Fitting a minibinder to a PepSY-like domain

The surface this binder covers is a face of beta strands bordered by loops, where hydrophobic side chains lie among asparagines and charged residues. It belongs to a beta-lactamase-inhibitor-like PepSY-like domain-containing protein from Bacteroidota.

Target sequence: MKKILSITLMMLAFAAGTSAQQLEKLFEKYMEDERFNYVYQKKPGMVERLNDAGSPDLWVFEKSNASLGRRMLTLNGGEKSLEESFTREVETALKADKYEQVSIVRNGKNRVETYEKITDQGIAKVNFIKNPGNIMVTLNLYAQKK

Starting binder, 66 residues: SRAKAAYLYEVLKNAYFMLQAGVDVNLKPFLDKDVDDLARKLQSAAKKGDPDRFLKLMKKYIKQVA

Here is the predicted structure of the unmutated complex.
Amino acid sequence: MKKILSITLMMLAFAAGTSAQQLEKLFEKYMEDERFNYVYQKKPGMVERLNDAGSPDLWVFEKSNASLGRRMLTLNGGEKSLEESFTREVETALKADKYEQVSIVRNGKNRVETYEKITDQGIAKVNFIKNPGNIMVTLNLYAQKK
Amino acid sequence: SRAKAAYLYEVLKNAYFMLQAGVDVNLKPFLDKDVDDLARKLQSAAKKGDPDRFLKLMKKYIKQVA
Repeated sequence: MKKILSITLMMLAFAAGTSAQQLEKLFEKYMEDERFNYVYQKKPGMVERLNDAGSPDLWVFEKSNASLGRRMLTLNGGEKSLEESFTREVETALKADKYEQVSIVRNGKNRVETYEKITDQGIAKVNFIKNPGNIMVTLNLYAQKK
Repeated sequence: SRAKAAYLYEVLKNAYFMLQAGVDVNLKPFLDKDVDDLARKLQSAAKKGDPDRFLKLMKKYIKQVA
């Protein structure tokens, strides 16, 4: 009886701690680390929209009342080993949190990967900029449209 | 190319958010050429919270290099 209750309590705590939170724990791990720059914006108010024409001339920044927040980390000019370990941690967190990769864009050695996840509140979108010497991770949270 | 344009849009958009929040992001590594002091102009527009000017400068650059 106590053993069963213990397992159930650990499973509930583990599920609450891991199911949509590994990437946020990663932000918390590095948010006061001087090797990184960290941004948190509650209700940032700006949302990208891509036009069907596919032309950058038609792209706009839009305000969105659906935005629930933005978190960003950058690592610029860091040691190569830190860059590699941080990249692995981000990839591990995205996989553990069950994000779906929805695009990859490359320009030489530079790379941007985009991920999405349906959440209880809406959609989480991640941009993972993998430029040698300039790594950036952006998490944007949006409310579900109804 | 369209791929290069998409890459630059994502990178510069995210740099805008950092600069607007007061983080000192060096834009030169993301630009092939710093034509007409573009890095300084982009940084100034973002720090002032002027997204329309930043986007105008960004689109002009992408059109020239992509």

All structures here are generated by computer, and effects on binding are predicted from them, not measured. Each round mutates the working design, meaning the best binder so far.

Does V11K/L55I leave binding intact? No, it is predicted to impair it severely. Binder V11 rests against target I129, and binder L55 against target V60. The variant has no reliable pose, but burying a charge beside isoleucine is a plausible cost.

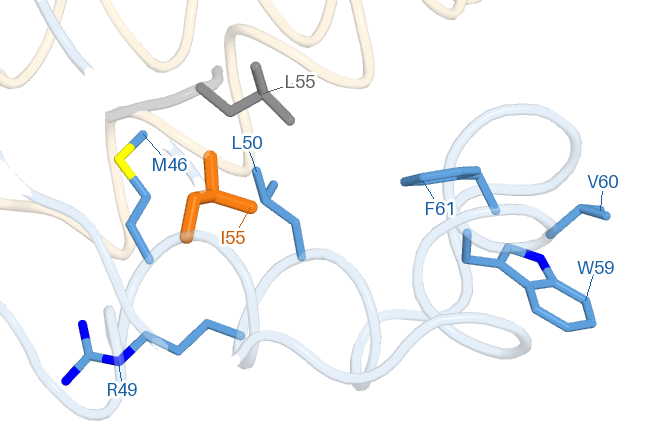
L55I near target W59 and V60, with the old side chain gray, the new one orange and target residues blue. Throughout, dashed lines are the polar contacts of just the one model drawn; the text goes by what most predictions agree on, which may be fewer bonds.

Should Y9R/K13E/M58S go forward? No, it seems to undermine predicted binding. The variant cannot be placed with confidence, though K13E would replace a salt bridge to target E48 with like charges.

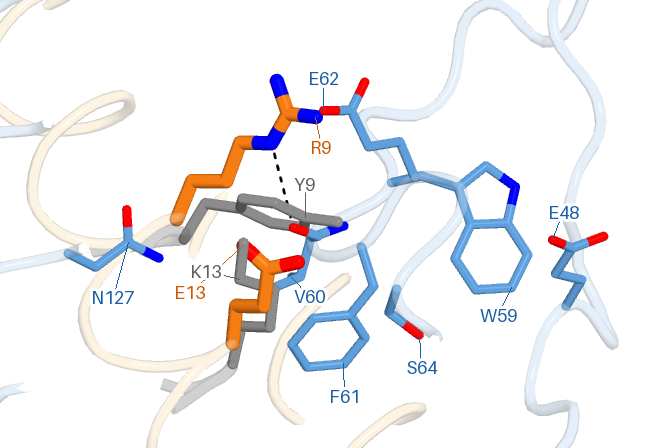
Y9R and K13E near target E48, W59 and F61.

True or false: would Y7T/L55F/K63Y outperform the working design? False, it is expected to fall far short, and its pose is uncertain. Binder Y7, on the first helix, hydrogen-bonds to target N110 and N131; threonine is probably too short to do so.

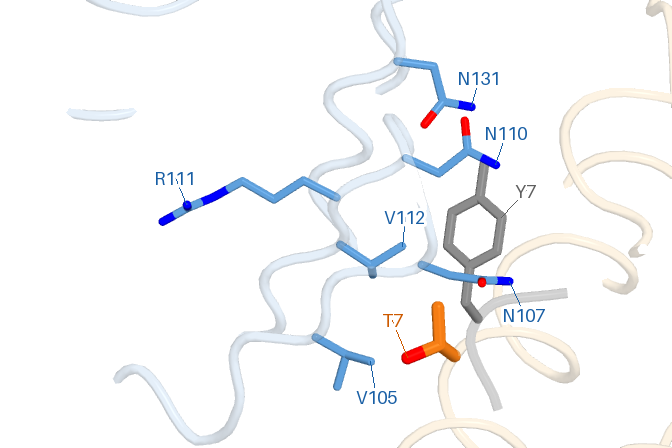
Y7T near target N107, N110 and N131.

Is K13E/F30P/K59R a stronger or weaker binder than the working design? Much weaker, by prediction. No dependable pose emerges. Besides the charge reversal at 13, the mutations put at risk binder F30's contact with target N134 and binder K59's hydrogen bonds to the target backbone.

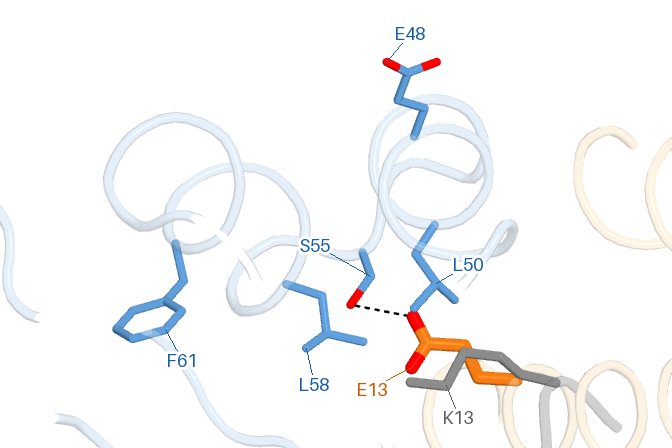
K13E near target E48 and F61.

Would you regret ordering M18F/Q20A/F30Y? No, predicted binding improves, and this becomes the working design. Binder F18 keeps methionine's contacts with target V39, M72 and T74 and adds L73 and M136. In the binder's loop, Y30 gains a hydrogen bond to target N76 and also touches M136. Q20A gives up only a glancing contact. Either aromatic could account for the gain.

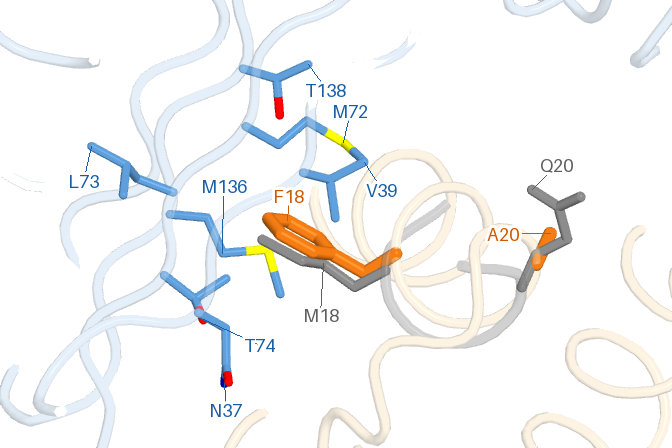
M18F and Q20A near target V39, M72 and M136.

Does binding survive E10I/Y30D unharmed? No, predicted binding drops sharply, with no trustworthy pose. Isoleucine cannot make binder E10's hydrogen bond to target N127, and aspartate lacks the ring that lies against target N134 and M136.

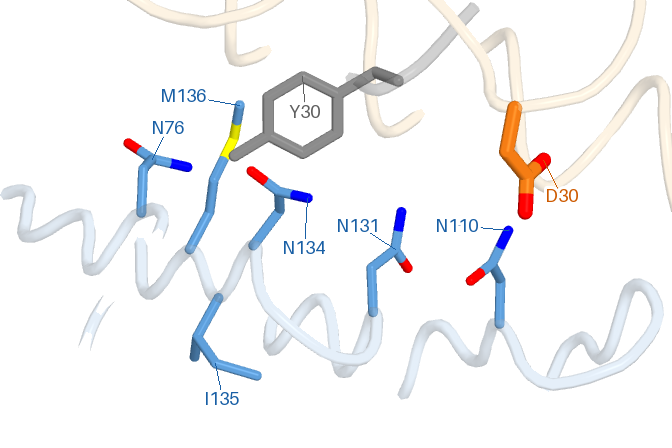
Y30D, laid onto the earlier pose, near target N76, N134 and M136.

Should F17Y/F18L/Y30K/L55F be kept for affinity maturation? No, it appears to weaken modelled binding greatly. Its placement is unresolved, but removing the rings at binder positions 18 and 30 may loosen packing around target M136, which both touch.

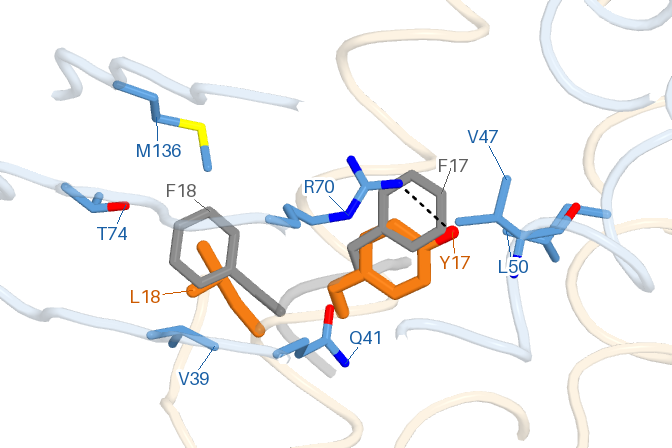
F18L and F17Y near target V39, R70 and M136.

Is it true that Y7Q/Y16H/A21Q/K59N would beat the working design? No, it is predicted to do far worse. Without a credible pose the cause is open: Y7Q removes a well-connected ring, while A21Q may crowd target V39.

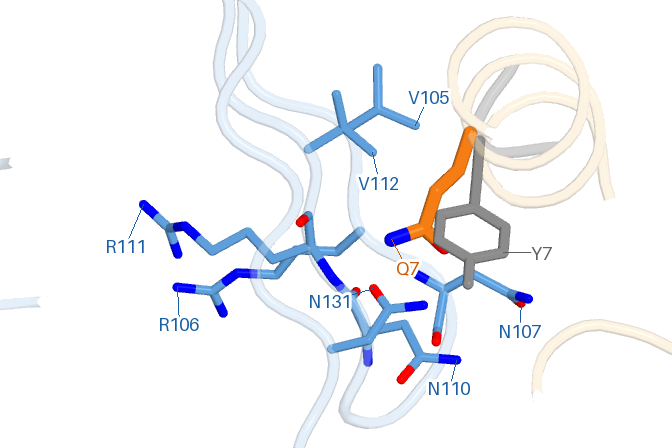
Y7Q, laid onto the earlier pose, near target N110, V112 and N131.

Does N14Y/F17A/F18W/P29L bind more strongly or more weakly? More weakly, in the computed comparison. Binder W18 adds a contact with target N37, but N14Y loses the hydrogen bond to target T138, and F17A gives up target M46 and R70. The binder shifts, and its K13 parts from target E48. These losses apparently outweigh the extra packing.

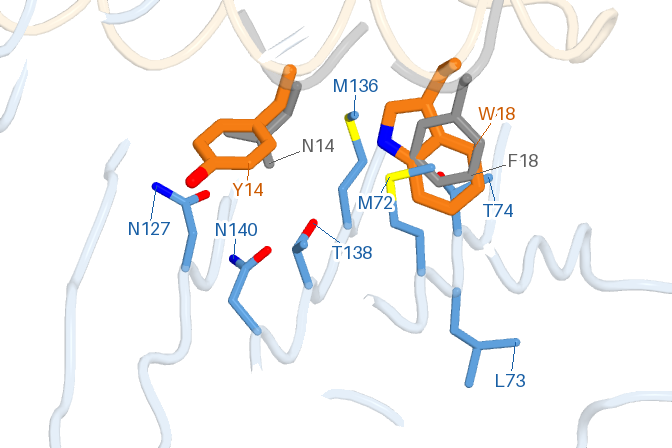
F18W and N14Y near target M72, N127 and T138.

Is Y7Q/E10L/N14T/K63F an order you would regret? Probably, as expected binding is far worse. The pose is undetermined, but all four original side chains make polar contacts, including a salt bridge from binder K63 to target D57, which the replacements may fail to supply.

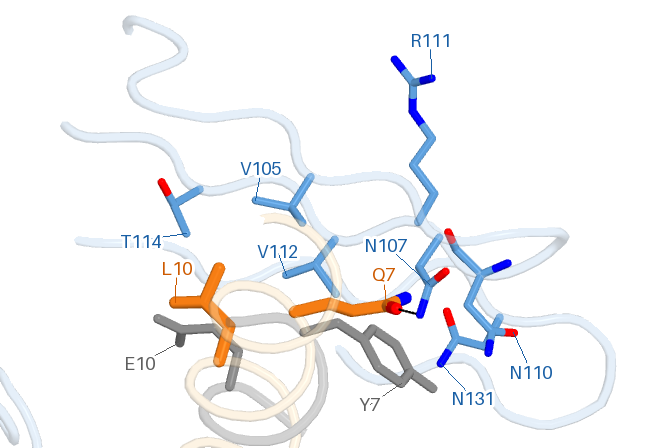
Y7Q and E10L near target N110, V112 and N131.

Does Y7E/V11T/L55I preserve binding? No, the predicted loss is large, and no convincing pose is found. Glutamate and threonine may be too polar where the binder meets target V112 and I129.

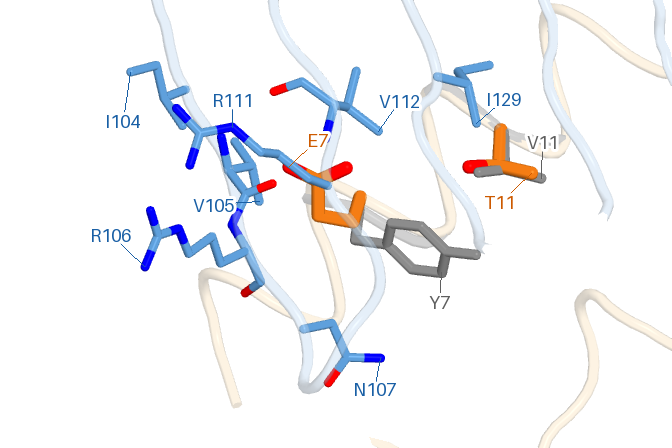
Y7E and V11T, laid onto the earlier pose, near target N107, V112 and I129.

Should Y9R/K13V be carried forward? No, modelled binding seems to suffer. Binder Y9 lies against target W59, whereas its replacement only grazes target S55 and P56. Binder V13 touches that tryptophan but cannot form lysine's salt bridge to target E48. A new bridge from binder D52 to target R49 apparently does not compensate.

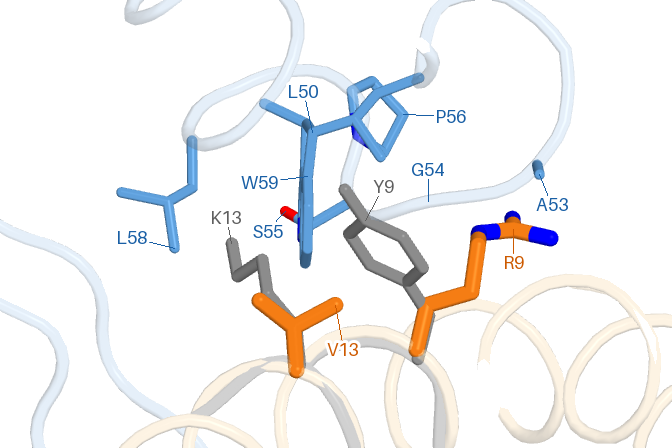
K13V and Y9R near target S55, P56 and W59.

True or false: would V11L/K13R/M58G/K59E outdo the working design? False, it is expected to underperform. Binder R13 retains the salt bridge, but V11L loses its packing against target I129, and K59E loses the hydrogen bonds to the target backbone. Binder Y7, E10 and N14 each lose a hydrogen-bond partner too, suggesting that the first helix sits less well despite some new contacts.

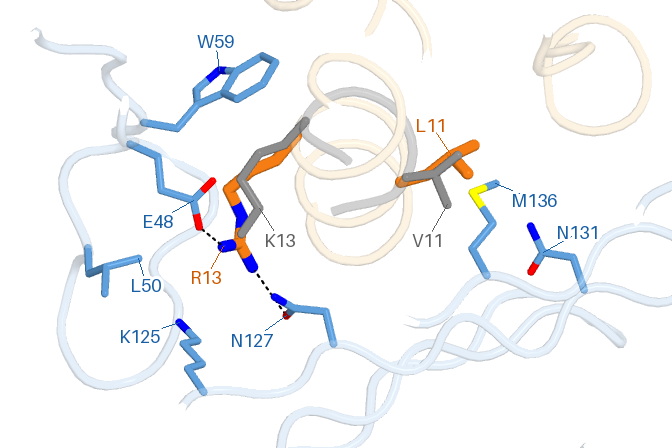
K13R and V11L near target E48, W59 and N127.

Is Y9R/L55E stronger or weaker than the working design? Stronger, by prediction, so it takes over. L55E trades packing against target W59 and V60 for hydrogen bonds to the backbone of target D57 and L58, despite the aspartate's like charge. The pose shifts, and binder K13 switches its salt bridge from target E48 to E62. Binder R9 only brushes the target, so L55E is the likelier contributor, though it is not tested alone.

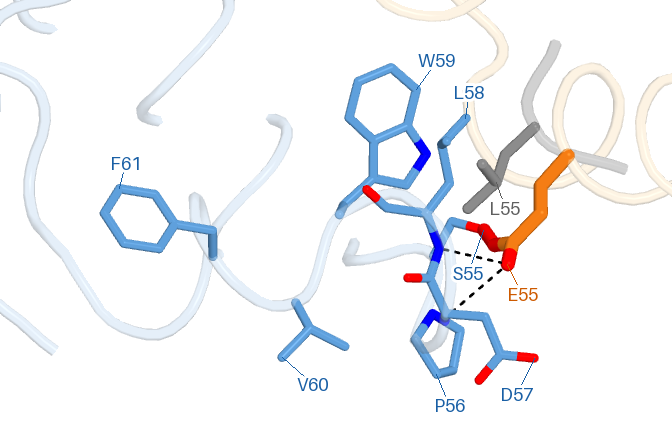
L55E near target D57, L58 and W59.

Would ordering A6E/E10V/F18M/M58S be cause for regret? No, computed binding improves, making this the working design. Binder E6 keeps the contact with target V105, and binder V10 fits against target V112 and N127. F18M gives up target L73 and M136, and M58S nearly lets go of target L58. The contacts do not clearly explain the gain, although removing a partly buried charge at binder position 10 might help.

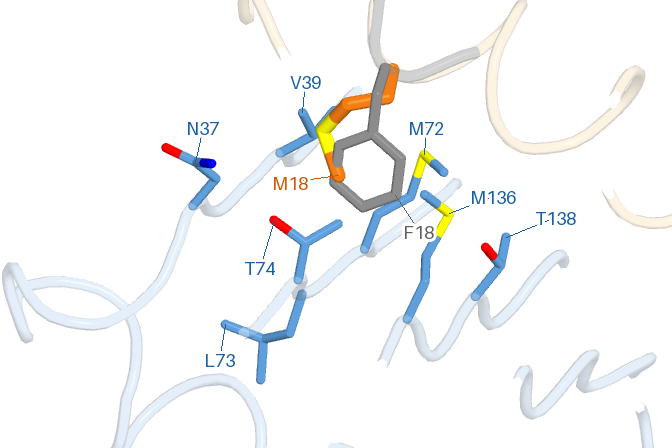
F18M near target V39, M72 and T74.

Is binding intact after E6D/Y7Q/R9K/Y30L? No, it is predicted to be badly impaired, with no settled pose. Two mutations conserve charge, so suspicion falls on losing the two tyrosines, each of which provides both packing and hydrogen bonding.

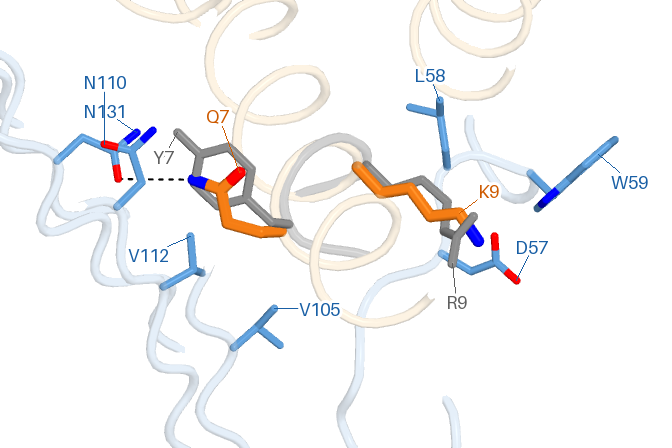
Y7Q and R9K near target L58, N110 and N131.

Does V10I/Y30F/P51E merit keeping? No, it seems to reduce predicted binding. Binder I10 has the same partners as valine. Y30F, however, loses the hydrogen bond to target N76 and packing against I129 and M136, while P51E gives up target V47 and most contact with W59. Binder K13 also loses its salt bridge. Any of these losses could contribute.

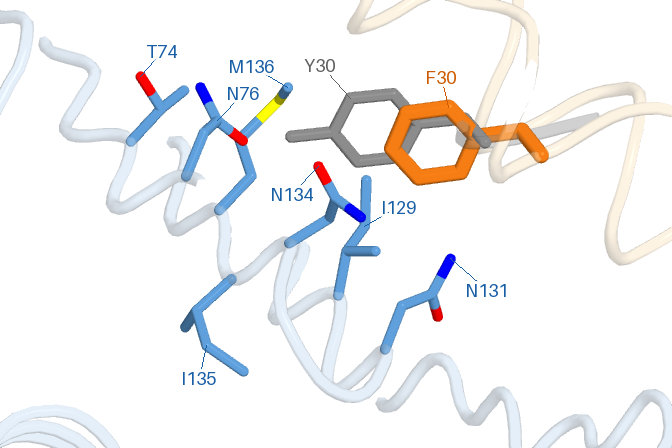
Y30F near target N76, N134 and M136.

The best design overall is therefore the one produced by A6E/E10V/F18M/M58S. Relative to the start it carries A6E/Y9R/E10V/Q20A/F30Y/L55E/M58S, with methionine restored at 18. It is predicted to bind far better than the start, through a confidently modelled interface.

Final sequence: SRAKAEYLRVVLKNAYFMLAAGVDVNLKPYLDKDVDDLARKLQSAAKKGDPDRFEKLSKKYIKQVA

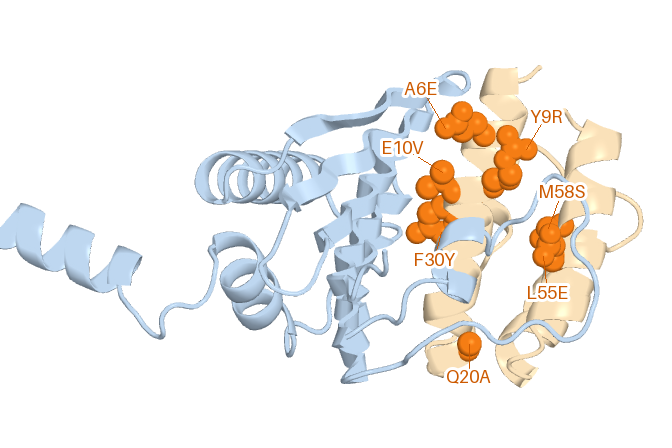
The final complex, with the target pale blue, the binder pale orange and side chains that differ from the start as orange spheres.

Against the target's strands, the predictions favor two binder tyrosines that both pack and hydrogen-bond: Y7 at target N110 and N131, and Y30 at target N76. Along the binder's first helix they favor compact valines at 10 and 11, an asparagine at 14 to bond with target N127 and T138, and phenylalanine at 17 beside methionine or phenylalanine at 18 to cover target M72.

Around the target's loop and helix, they favor binder K13 paired with target E62, binder P51 against target V47 and W59, and acidic residues at binder positions 52 and 55, both of which end up bridging to target R49. They argue against replacing either tyrosine, placing a polar or larger residue at binder position 11, or removing the positive charge at 13. Because every round combines mutations, each of these preferences remains an inference.